A lone tryptophan, on a helix among acidic and nonpolar side chains, marked the binding site of the target, a phage protein from Paenibacillus. The binder was a nanobody with three binding loops, CDR1 to CDR3.

Target sequence: MSIDGIEELSNSRLNEIKENVRNLENNRSVSFDEMFNSYFMTRFTNFESIDEFFDRSGFNADTEEDFEAIHREELDAYVAKQTKFDSWEEMVGKATEEYIFKLLGF

Starting nanobody: QVQLQESGGGLVQAGGSLRLSCAASGSNFIIIRMGWYRQAPGKQRELLASIIIGDLLIYADSVKDRFTISRDNAKNTVYLQINSLKPEDTAVYYCNSLVQSFGLRRESYWGQGTQVTVSS

Modelled complex:
């Protein structure tokens, strides 16, 4: 959905948004804890935190390589069982959208 | 890992229109932002329009009355409709994408560009 209403913001607010978008391009990564904060987790999942989510899963996600080694179908099934999403991709997508909107000041 | 393919450029008479396309390919990523830039000879590359996750649209003031960014239902292709073209719009037009991996790392990718030439 388009959010055309935001384009009616003041010039000062629009410039702040543009600067915040530029700052996103300078940051190379974000932690799972920061992206999947407790507000997100309690609204969309059966857990209070992303750490609890992974701890209860039995998956090893301690390093990037460990996370990438998780079988996608198994992760998606766990996500579908324990959250409002059908897949890890959907869960990341929604969390990213909310995270970015918060950084932009919405 | 992510590849961007621009298309739709060409030669057009002043007053004409073109529709540029940028298709993103790859797997295991979320697109945070897709944007269109242009660079005329001897000038710095400038942002024209971008679409941010959640469909936030941002336009440069110089083009917001003539250019429209949109995304199709596939969501991995964005378009730039460029109307009422002027010779001053002659430039190479580039697509840029800021993506995030499923492991939450961000990286920016550029396409190779597509030439738009506007004759008077």
């Amino acid at each position: 959905m388009s959010i055309d209403g935001i384009e009616e913001l003041s010039n000062s607010r629009l410039n702040e948004i543009k600067e915040n978008v530029r700052n996103l391009e300078n940051n190379r990564s974000v932690s799972f804890d920061e992206m999947f904060n407790s507000y997100f987790m309690t609204r969309f999942t059966n857990f209070e935190s992303i750490d609890e989510f992974f701890d209860r899963s039995g998956f090893n996600a301690d390093t990037e390589e460990d996370f990438e080694a998780i079988h996608r179908e198994e992760l998606d099934a766990y996500v579908a069982k324990q959250t409002k999403f059908d897949s890890w991709e959907e869960m990341v997508g929604k969390a990213t959208e909310e995270y970015i909107f918060k950084l932009l000041g919405f | 890992q992510v590849q961007l393919q621009e298309s739709g450029g060409g030669l057009v008479q002043a007053g004409g229109s073109l529709r540029l396309s940028c298709a993103a390919s790859g797997s295991n990523f979320i697109i945070i932002r897709m944007g269109w830039y242009r660079q005329a000879p001897g000038k710095q590359r400038e942002l024209l329009a971008s679409i941010i996750i959640g469909d936030l649209l941002i336009y440069a003031d110089s083009v917001k009355d003539r250019f429209t960014i949109s995304r199709d239902n596939a969501k991995n292709t964005v378009y730039l409709q460029i109307n009422s073209l002027k010779p001053e719009d002659t430039a190479v037009y580039y697509c840029n994408s800021l993506v995030q991996s499923f492991g939450l790392r961000r990286e920016s990718y550029w396409g190779q560009g597509t030439q738009v030439t506007v004759s008077s």

All structures and binding changes described here were computed, not measured. Each design was made from the best one so far, called the parent sequence, and compared with it.

L56S/L104D was predicted to destabilize the complex severely. Binder Leu56 had rested on target Ile3 and Ile6, while binder Leu104 lay against target Val30, Phe32 and Met35, sharing a backbone hydrogen bond with the valine. The variant could not be placed reliably. Polar groups probably suited these oily surfaces poorly, though neither replacement was tested alone.

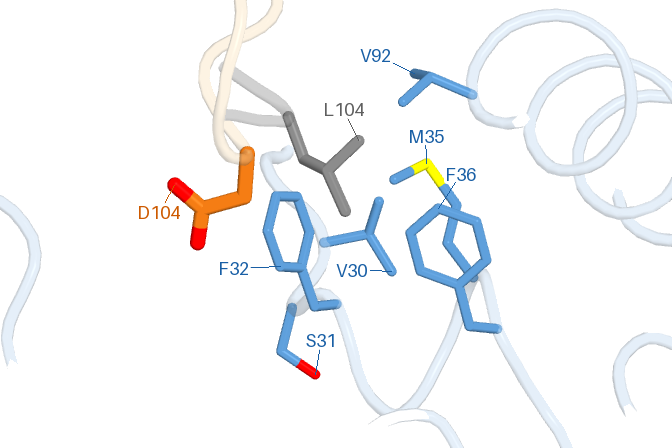
L104D, with the old side chain gray, the new one orange, and target residues including Val30, Phe32 and Met35 blue. Dashes in these pictures mark polar contacts in a single prediction; some don't hold up in repeat predictions, and the text doesn't count them.

For L57F/G103D, the prediction was reduced binding. Binder Phe57 reached target Asp4, where leucine had made no lasting contact. However, Asp103 replaced a glycine that had grazed target Phe32 and Phe67, bringing negative charge close to target Glu64 and Glu68. Repulsion was a plausible cost.

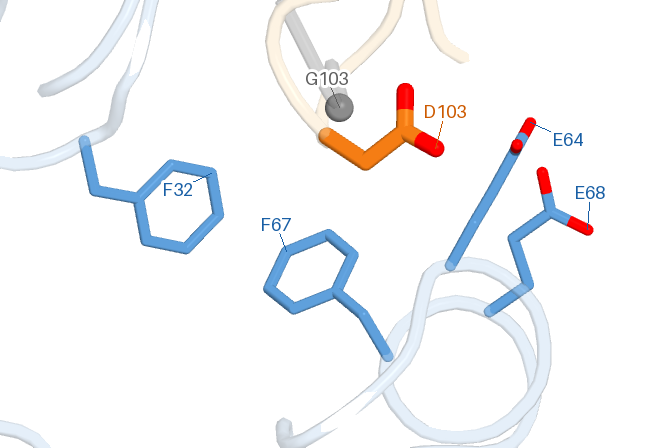
G103D beside target Phe32, Glu64, Phe67 and Glu68.

The modelled outcome of R106F for engagement of the target was a large loss. Binder Arg106 had lain along target Arg28, their backbones hydrogen bonded. With phenylalanine no dependable arrangement emerged, leaving no new contacts to explain the loss.

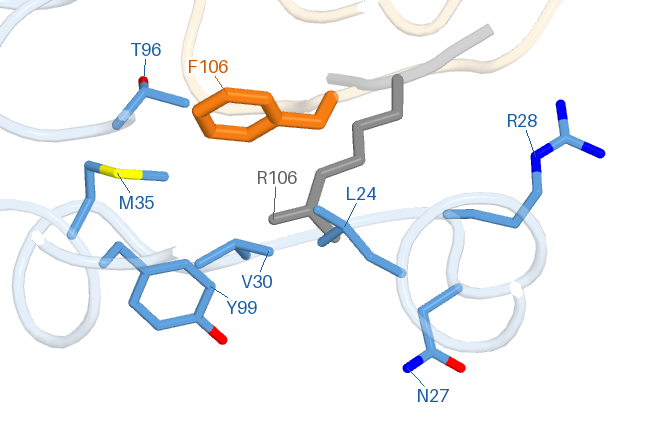
R106F near target Leu24, Asn27, Arg28 and Val30.

R33L/L98Y gave a less stable predicted complex. Binder Arg33 had formed a salt bridge with target Glu25, whereas Leu33 only brushed target Leu24. Binder Tyr98 hydrogen bonded to Glu25 but gave up the leucine's packing on Leu24. A neutral hydroxyl may have been a poor substitute for a charged partner.

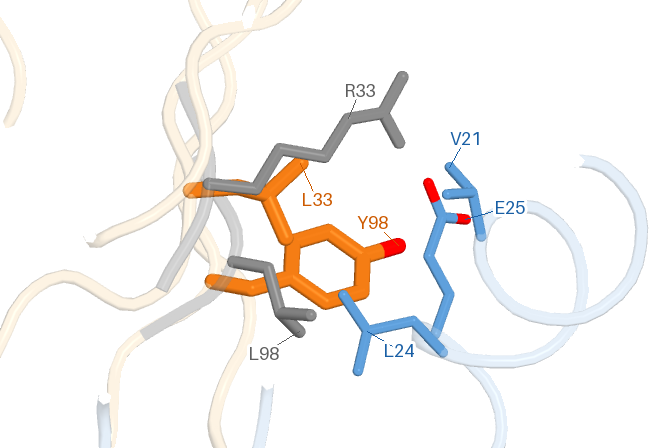
R33L/L98Y with target Val21, Leu24 and Glu25.

I30F/R106W did little to predicted binding. Binder residue 30 exchanged target Val92 for Thr96 while staying on Gly93. Trp106 kept the backbone bond to target Arg28 and spread over neighbors including Leu24, Tyr99 and Ile100. An aromatic ring could therefore fit here, but the pair was not retained.

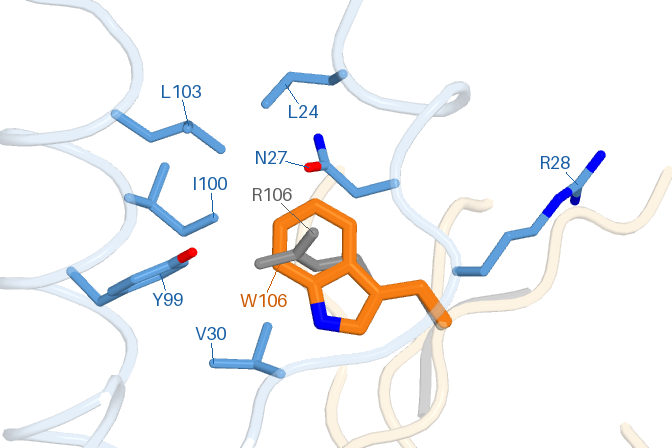
R106W among target Leu24, Arg28, Tyr99 and Ile100.

With L56T/G103M, computed engagement was essentially unchanged. Binder Thr56 touched target Phe106 instead of Ile3 and Ile6, and Met103 reached target Phe32, Glu64 and Phe67, filling space that glycine had left open. Gains and losses may have cancelled, and the parent sequence stood.

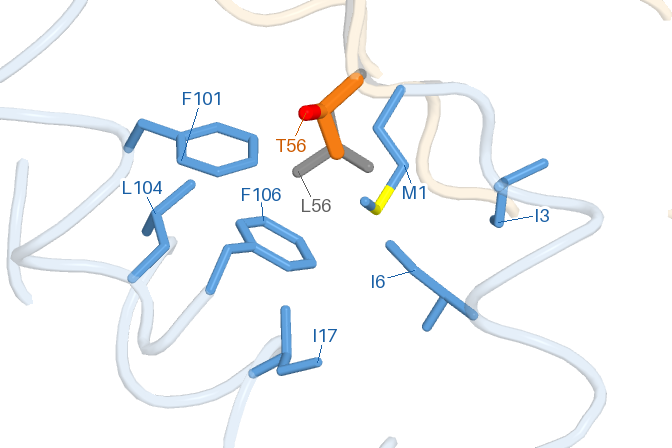
L56T near target Ile3, Ile6 and Phe106.

G103S was predicted to stabilize the complex. Where glycine had made only glancing contact, binder Ser103 hydrogen bonded to target Glu64 and Glu68 and sat against Phe67. Its small hydroxyl apparently served the carboxylates without adding like charge. This design became the parent sequence.

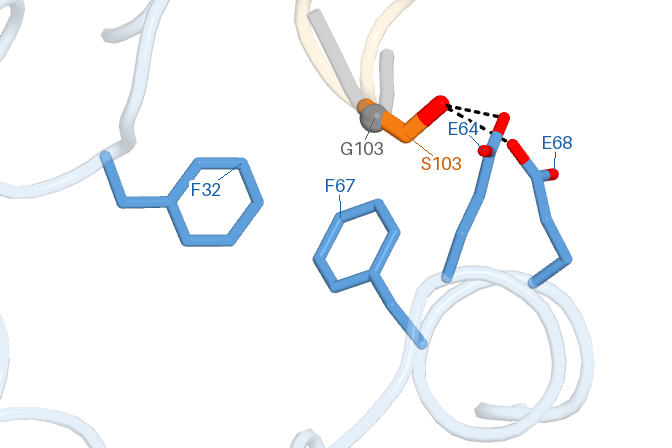
G103S beside target Glu64, Phe67 and Glu68.

For I30V/F102P, the prediction was enhanced binding. Binder Val30 preserved the packing on target Val92 and Gly93. Pro102 surrendered the phenyl ring's contacts with target Arg72, Trp88 and Glu89 but kept a backbone hydrogen bond to Trp88, and binder Leu104 gained target Val92. Proline may have stiffened CDR3 usefully, although its effect was not isolated. Both replacements were carried forward.

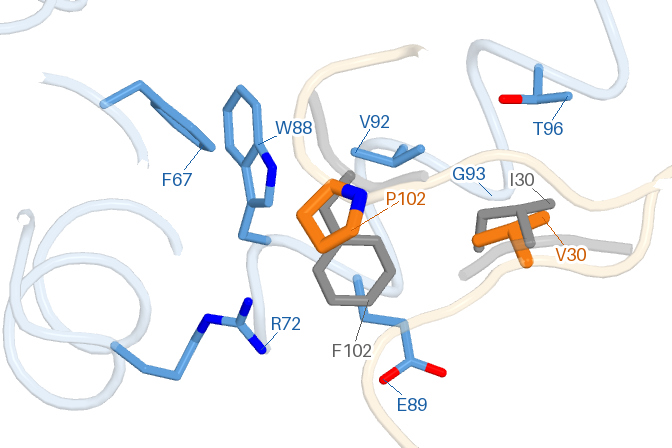
I30V/F102P with target Arg72, Trp88, Val92 and Gly93.

The outcome of S103K/R105A was a loss of modelled engagement. Binder Lys103 formed salt bridges with target Glu64 and Glu68 but lacked serine's contact with Phe67. Ala105 forfeited arginine's bridge to Glu64, and the backbone bond to target Arg28 disappeared. Relocating the positive charge seemingly did not compensate.

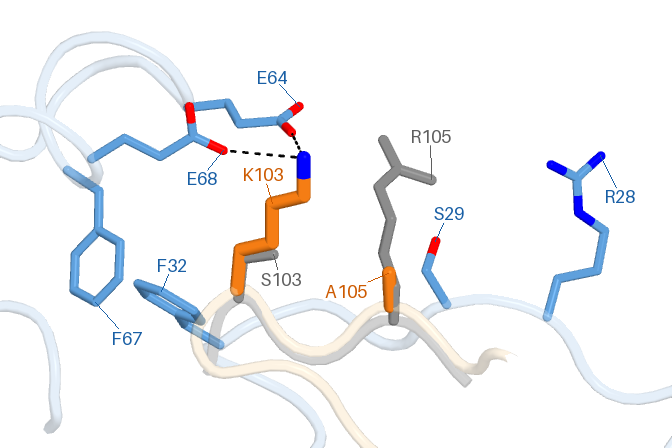
S103K/R105A near target Ser29, Glu64, Phe67 and Glu68.

Q100I destabilized the computed complex. Binder Gln100 had skimmed target Val30, Met35, Val92 and Thr96. With isoleucine the nanobody shifted, so that this residue met target Ile17, Phe101 and Phe106, and binder Leu104 lost its backbone bond. The displacement probably cost more than the new packing supplied.

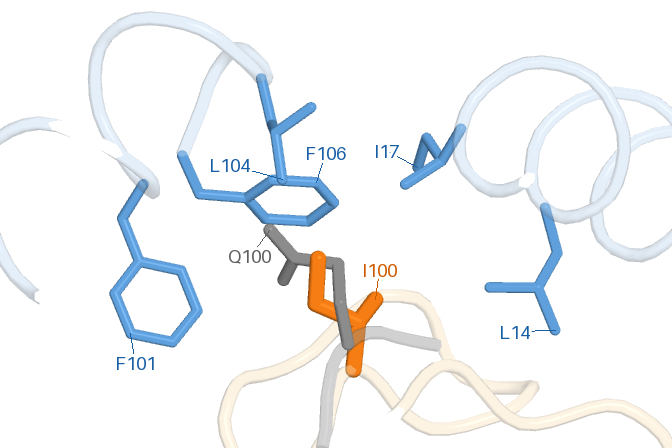
Q100I, with the old binder overlaid on the new pose, near target Ile17, Phe101 and Phe106.

R33N/G54Y reduced predicted binding. Binder Tyr54 settled against target Glu97 and Phe101, which glycine had hardly reached, but the short, neutral Asn33 lost the salt bridge to target Glu25. Both designs lacking Arg33 had thus fared worse, suggesting that the charge pair mattered.

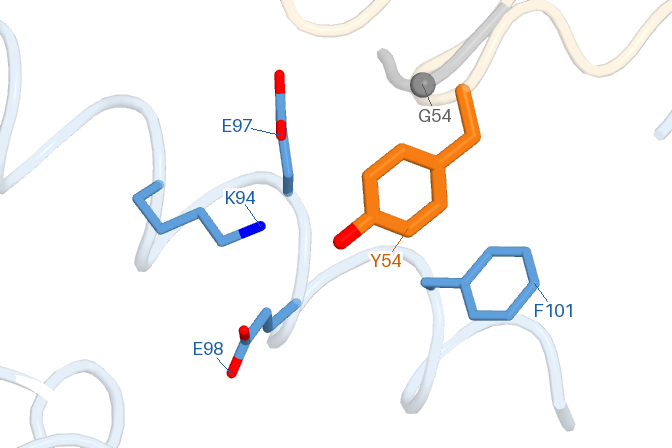
G54Y beside target Glu97 and Phe101.

For D55G/V99D, the expected outcome was improved engagement. Binder Asp55 had only grazed target Met1 and Ser2, and Gly55 made no persistent contact, nor did residue 99 in either form. Elsewhere, binder Phe29 gained target Trp88, Glu89 and Val92, while the backbone bond to target Arg28 was lost. The benefit was presumably indirect, perhaps through loop shape. Both replacements entered the parent sequence.

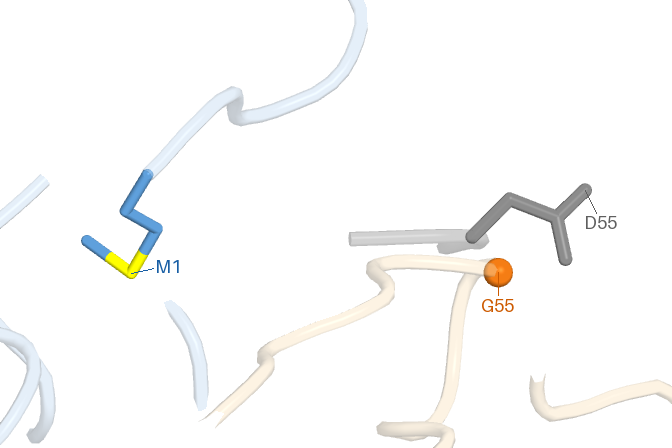
D55G near target Met1.

Q100R/P102A was predicted to destabilize the complex greatly. Unlike the loosely engaged glutamine, binder Arg100 hydrogen bonded to target Asn27 and the Arg28 backbone. Ala102 kept the bond to target Trp88 but lost proline's contact with Arg72, and binder Phe29 left its patch. The new polar bonds apparently could not repay the lost packing.

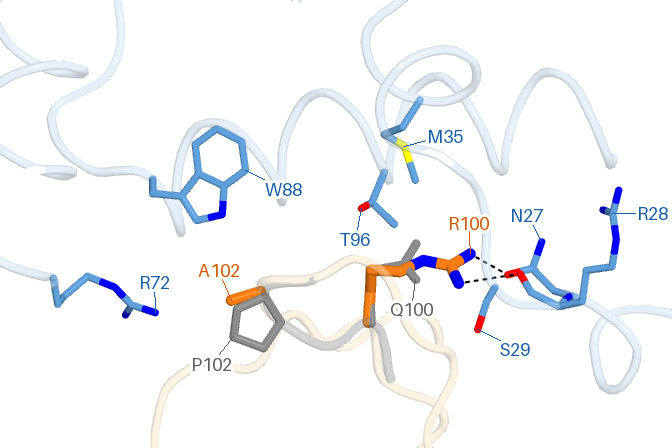
Q100R/P102A with target Asn27, Arg28, Arg72 and Trp88.

For I58T/S103N, the prediction was weaker binding. Binder residue 58 moved from target Met1 to Ile3 and Val21. Asn103 bonded to target Glu68 as well as Glu64, but binder Arg105 no longer packed against Glu64. These exchanges did not clearly explain the decline.

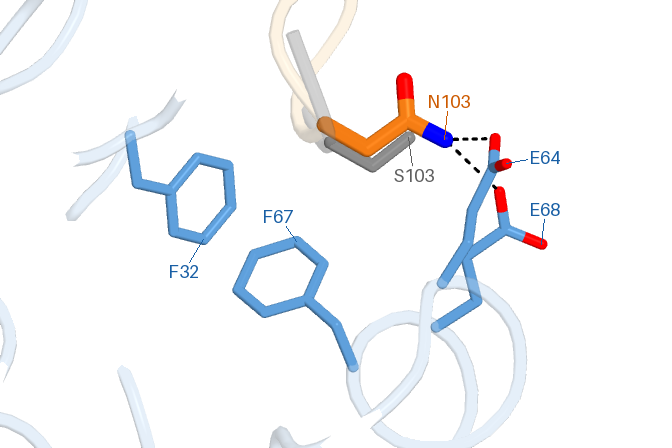
S103N beside target Glu64, Phe67 and Glu68.

The computed outcome of S103G/R105E was a steep loss of engagement. Glycine removed the hydrogen bond to target Glu64, and binder Glu105 put like charge where arginine had bridged to Glu64 and Glu68. The nanobody moved and its Phe29 disengaged, plausibly because the acidic patch now repelled the loop.

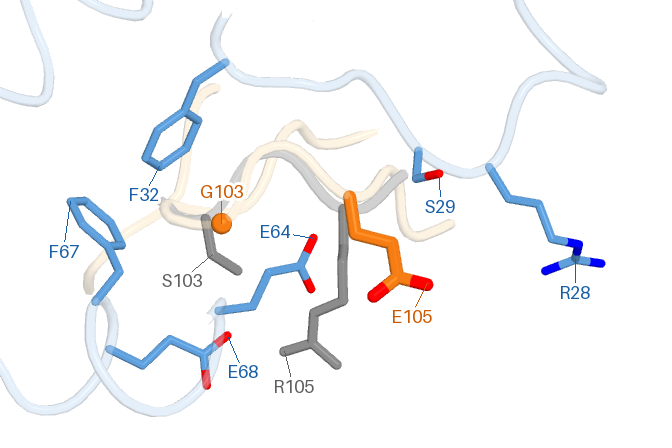
S103G/R105E near target Glu64, Phe67 and Glu68.

I32T/S103K left the predicted complex much less stable. Binder Ile32 had lain against target Ile100, and Ser103 had bonded to target Glu64. No trustworthy placement was found for the variant. Lysine at 103 had now appeared in two poorer designs, but the more polar Thr32 could also have been responsible.

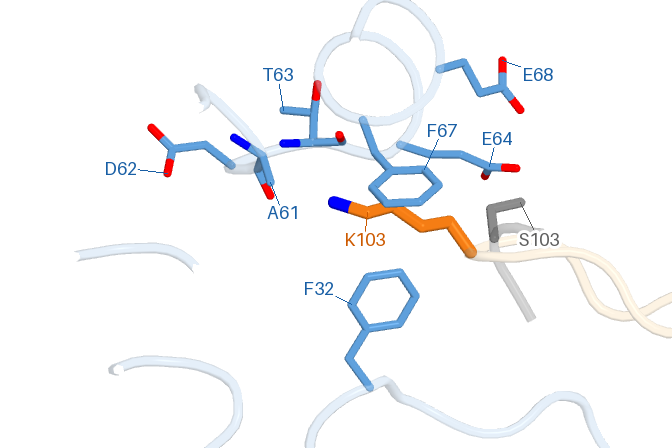
S103K, overlaid on the earlier design's pose, near target Glu64, Phe67 and Glu68.

I58L/R106K sharply reduced predicted binding. Binder Leu58 kept target Met1 and added Val21, while Lys106 touched target Asn27 in place of arginine's backbone hydrogen bond to Ser29. The nanobody changed position, and its Pro102 lost both target Arg72 and Trp88. Even conservative replacements could thus disturb distant contacts.

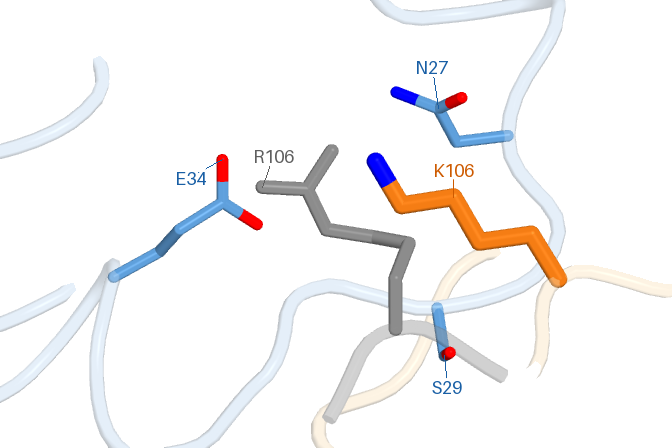
R106K, with the old binder overlaid on the new pose, near target Asn27, Ser29 and Glu34.

The outcome of Q100I/R106F was an improvement in modelled engagement. Binder Ile100, like glutamine, scarcely met the target. Binder Phe106 covered target Asn27, Arg28, Ser29, Val30 and Ile100 and restored the backbone bond to Arg28. Each replacement had been harmful alone in an earlier parent, so the benefit probably depended on their pairing or on the intervening changes. Both were kept.

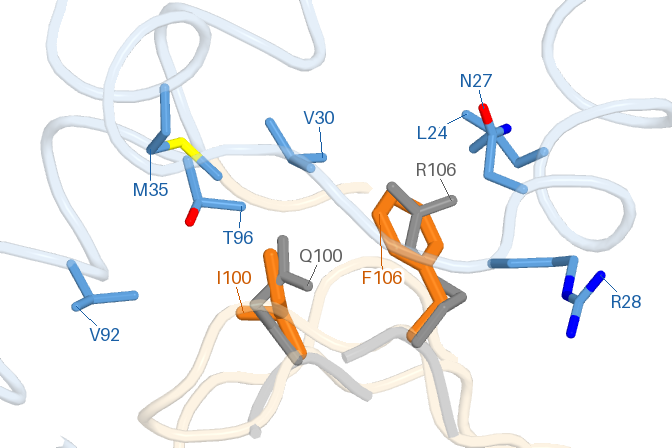
Q100I/R106F among target Asn27, Arg28, Val30 and Met35.

L98F was predicted to destabilize the complex. Binder Phe98 touched target Leu24 and Glu25 just as leucine had, but despite gains elsewhere, binder Phe29 lost target Trp88, Glu89 and Val92. The bulkier ring may have altered how the loops were seated.

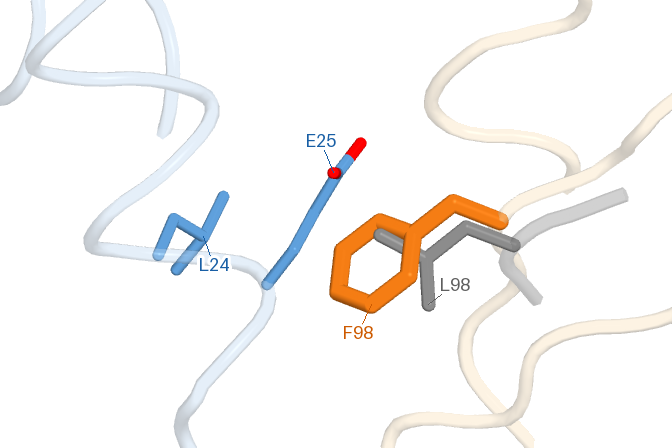
L98F beside target Leu24 and Glu25.

The best design carried I30V/D55G/V99D/Q100I/F102P/G103S/R106F. Its interface was modelled with confidence, and its predicted binding was far better than that of the starting nanobody.

Final sequence: QVQLQESGGGLVQAGGSLRLSCAASGSNFVIIRMGWYRQAPGKQRELLASIIIGGLLIYADSVKDRFTISRDNAKNTVYLQINSLKPEDTAVYYCNSLDISPSLRFESYWGQGTQVTVSS

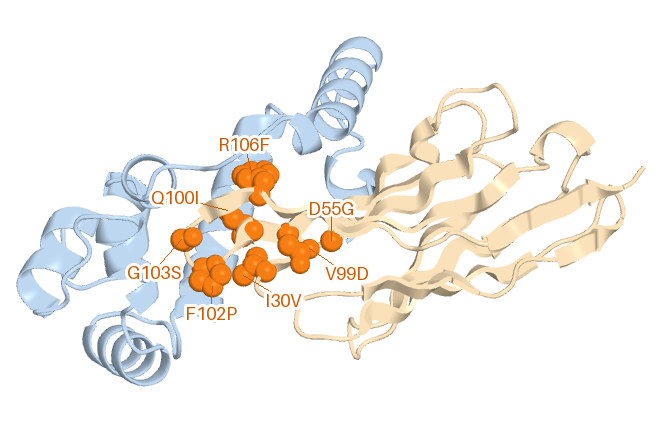
The final complex, with the target pale blue, the binder pale orange and side chains that differ from the start as orange spheres.

Against this target, the predictions favored a nonpolar interface flanked by partners for the glutamates. In CDR3, Leu104 lay against target Phe32 and Met35, and it and binder Phe106 paired their backbones with the target loop at Val30 and Arg28. Binder Phe29 and Pro102 engaged target Trp88, while aliphatic side chains at binder positions 30, 32, 53, 56 and 98 covered the helices. Target Glu25 was best served by Arg33, and target Glu64 and Glu68 by a small hydrogen bond donor at 103 with arginine at 105.

The predictions disfavored acids at binder positions 103 to 105, lysine at 103, removal of Arg33 or Arg105, and extra bulk at 98, although most of this evidence came from paired replacements. Isoleucine at 100 and phenylalanine at 106 were favored only when introduced together into an already altered loop. Added contacts did not help when the nanobody shifted or its Phe29 was drawn away from the target's tryptophan.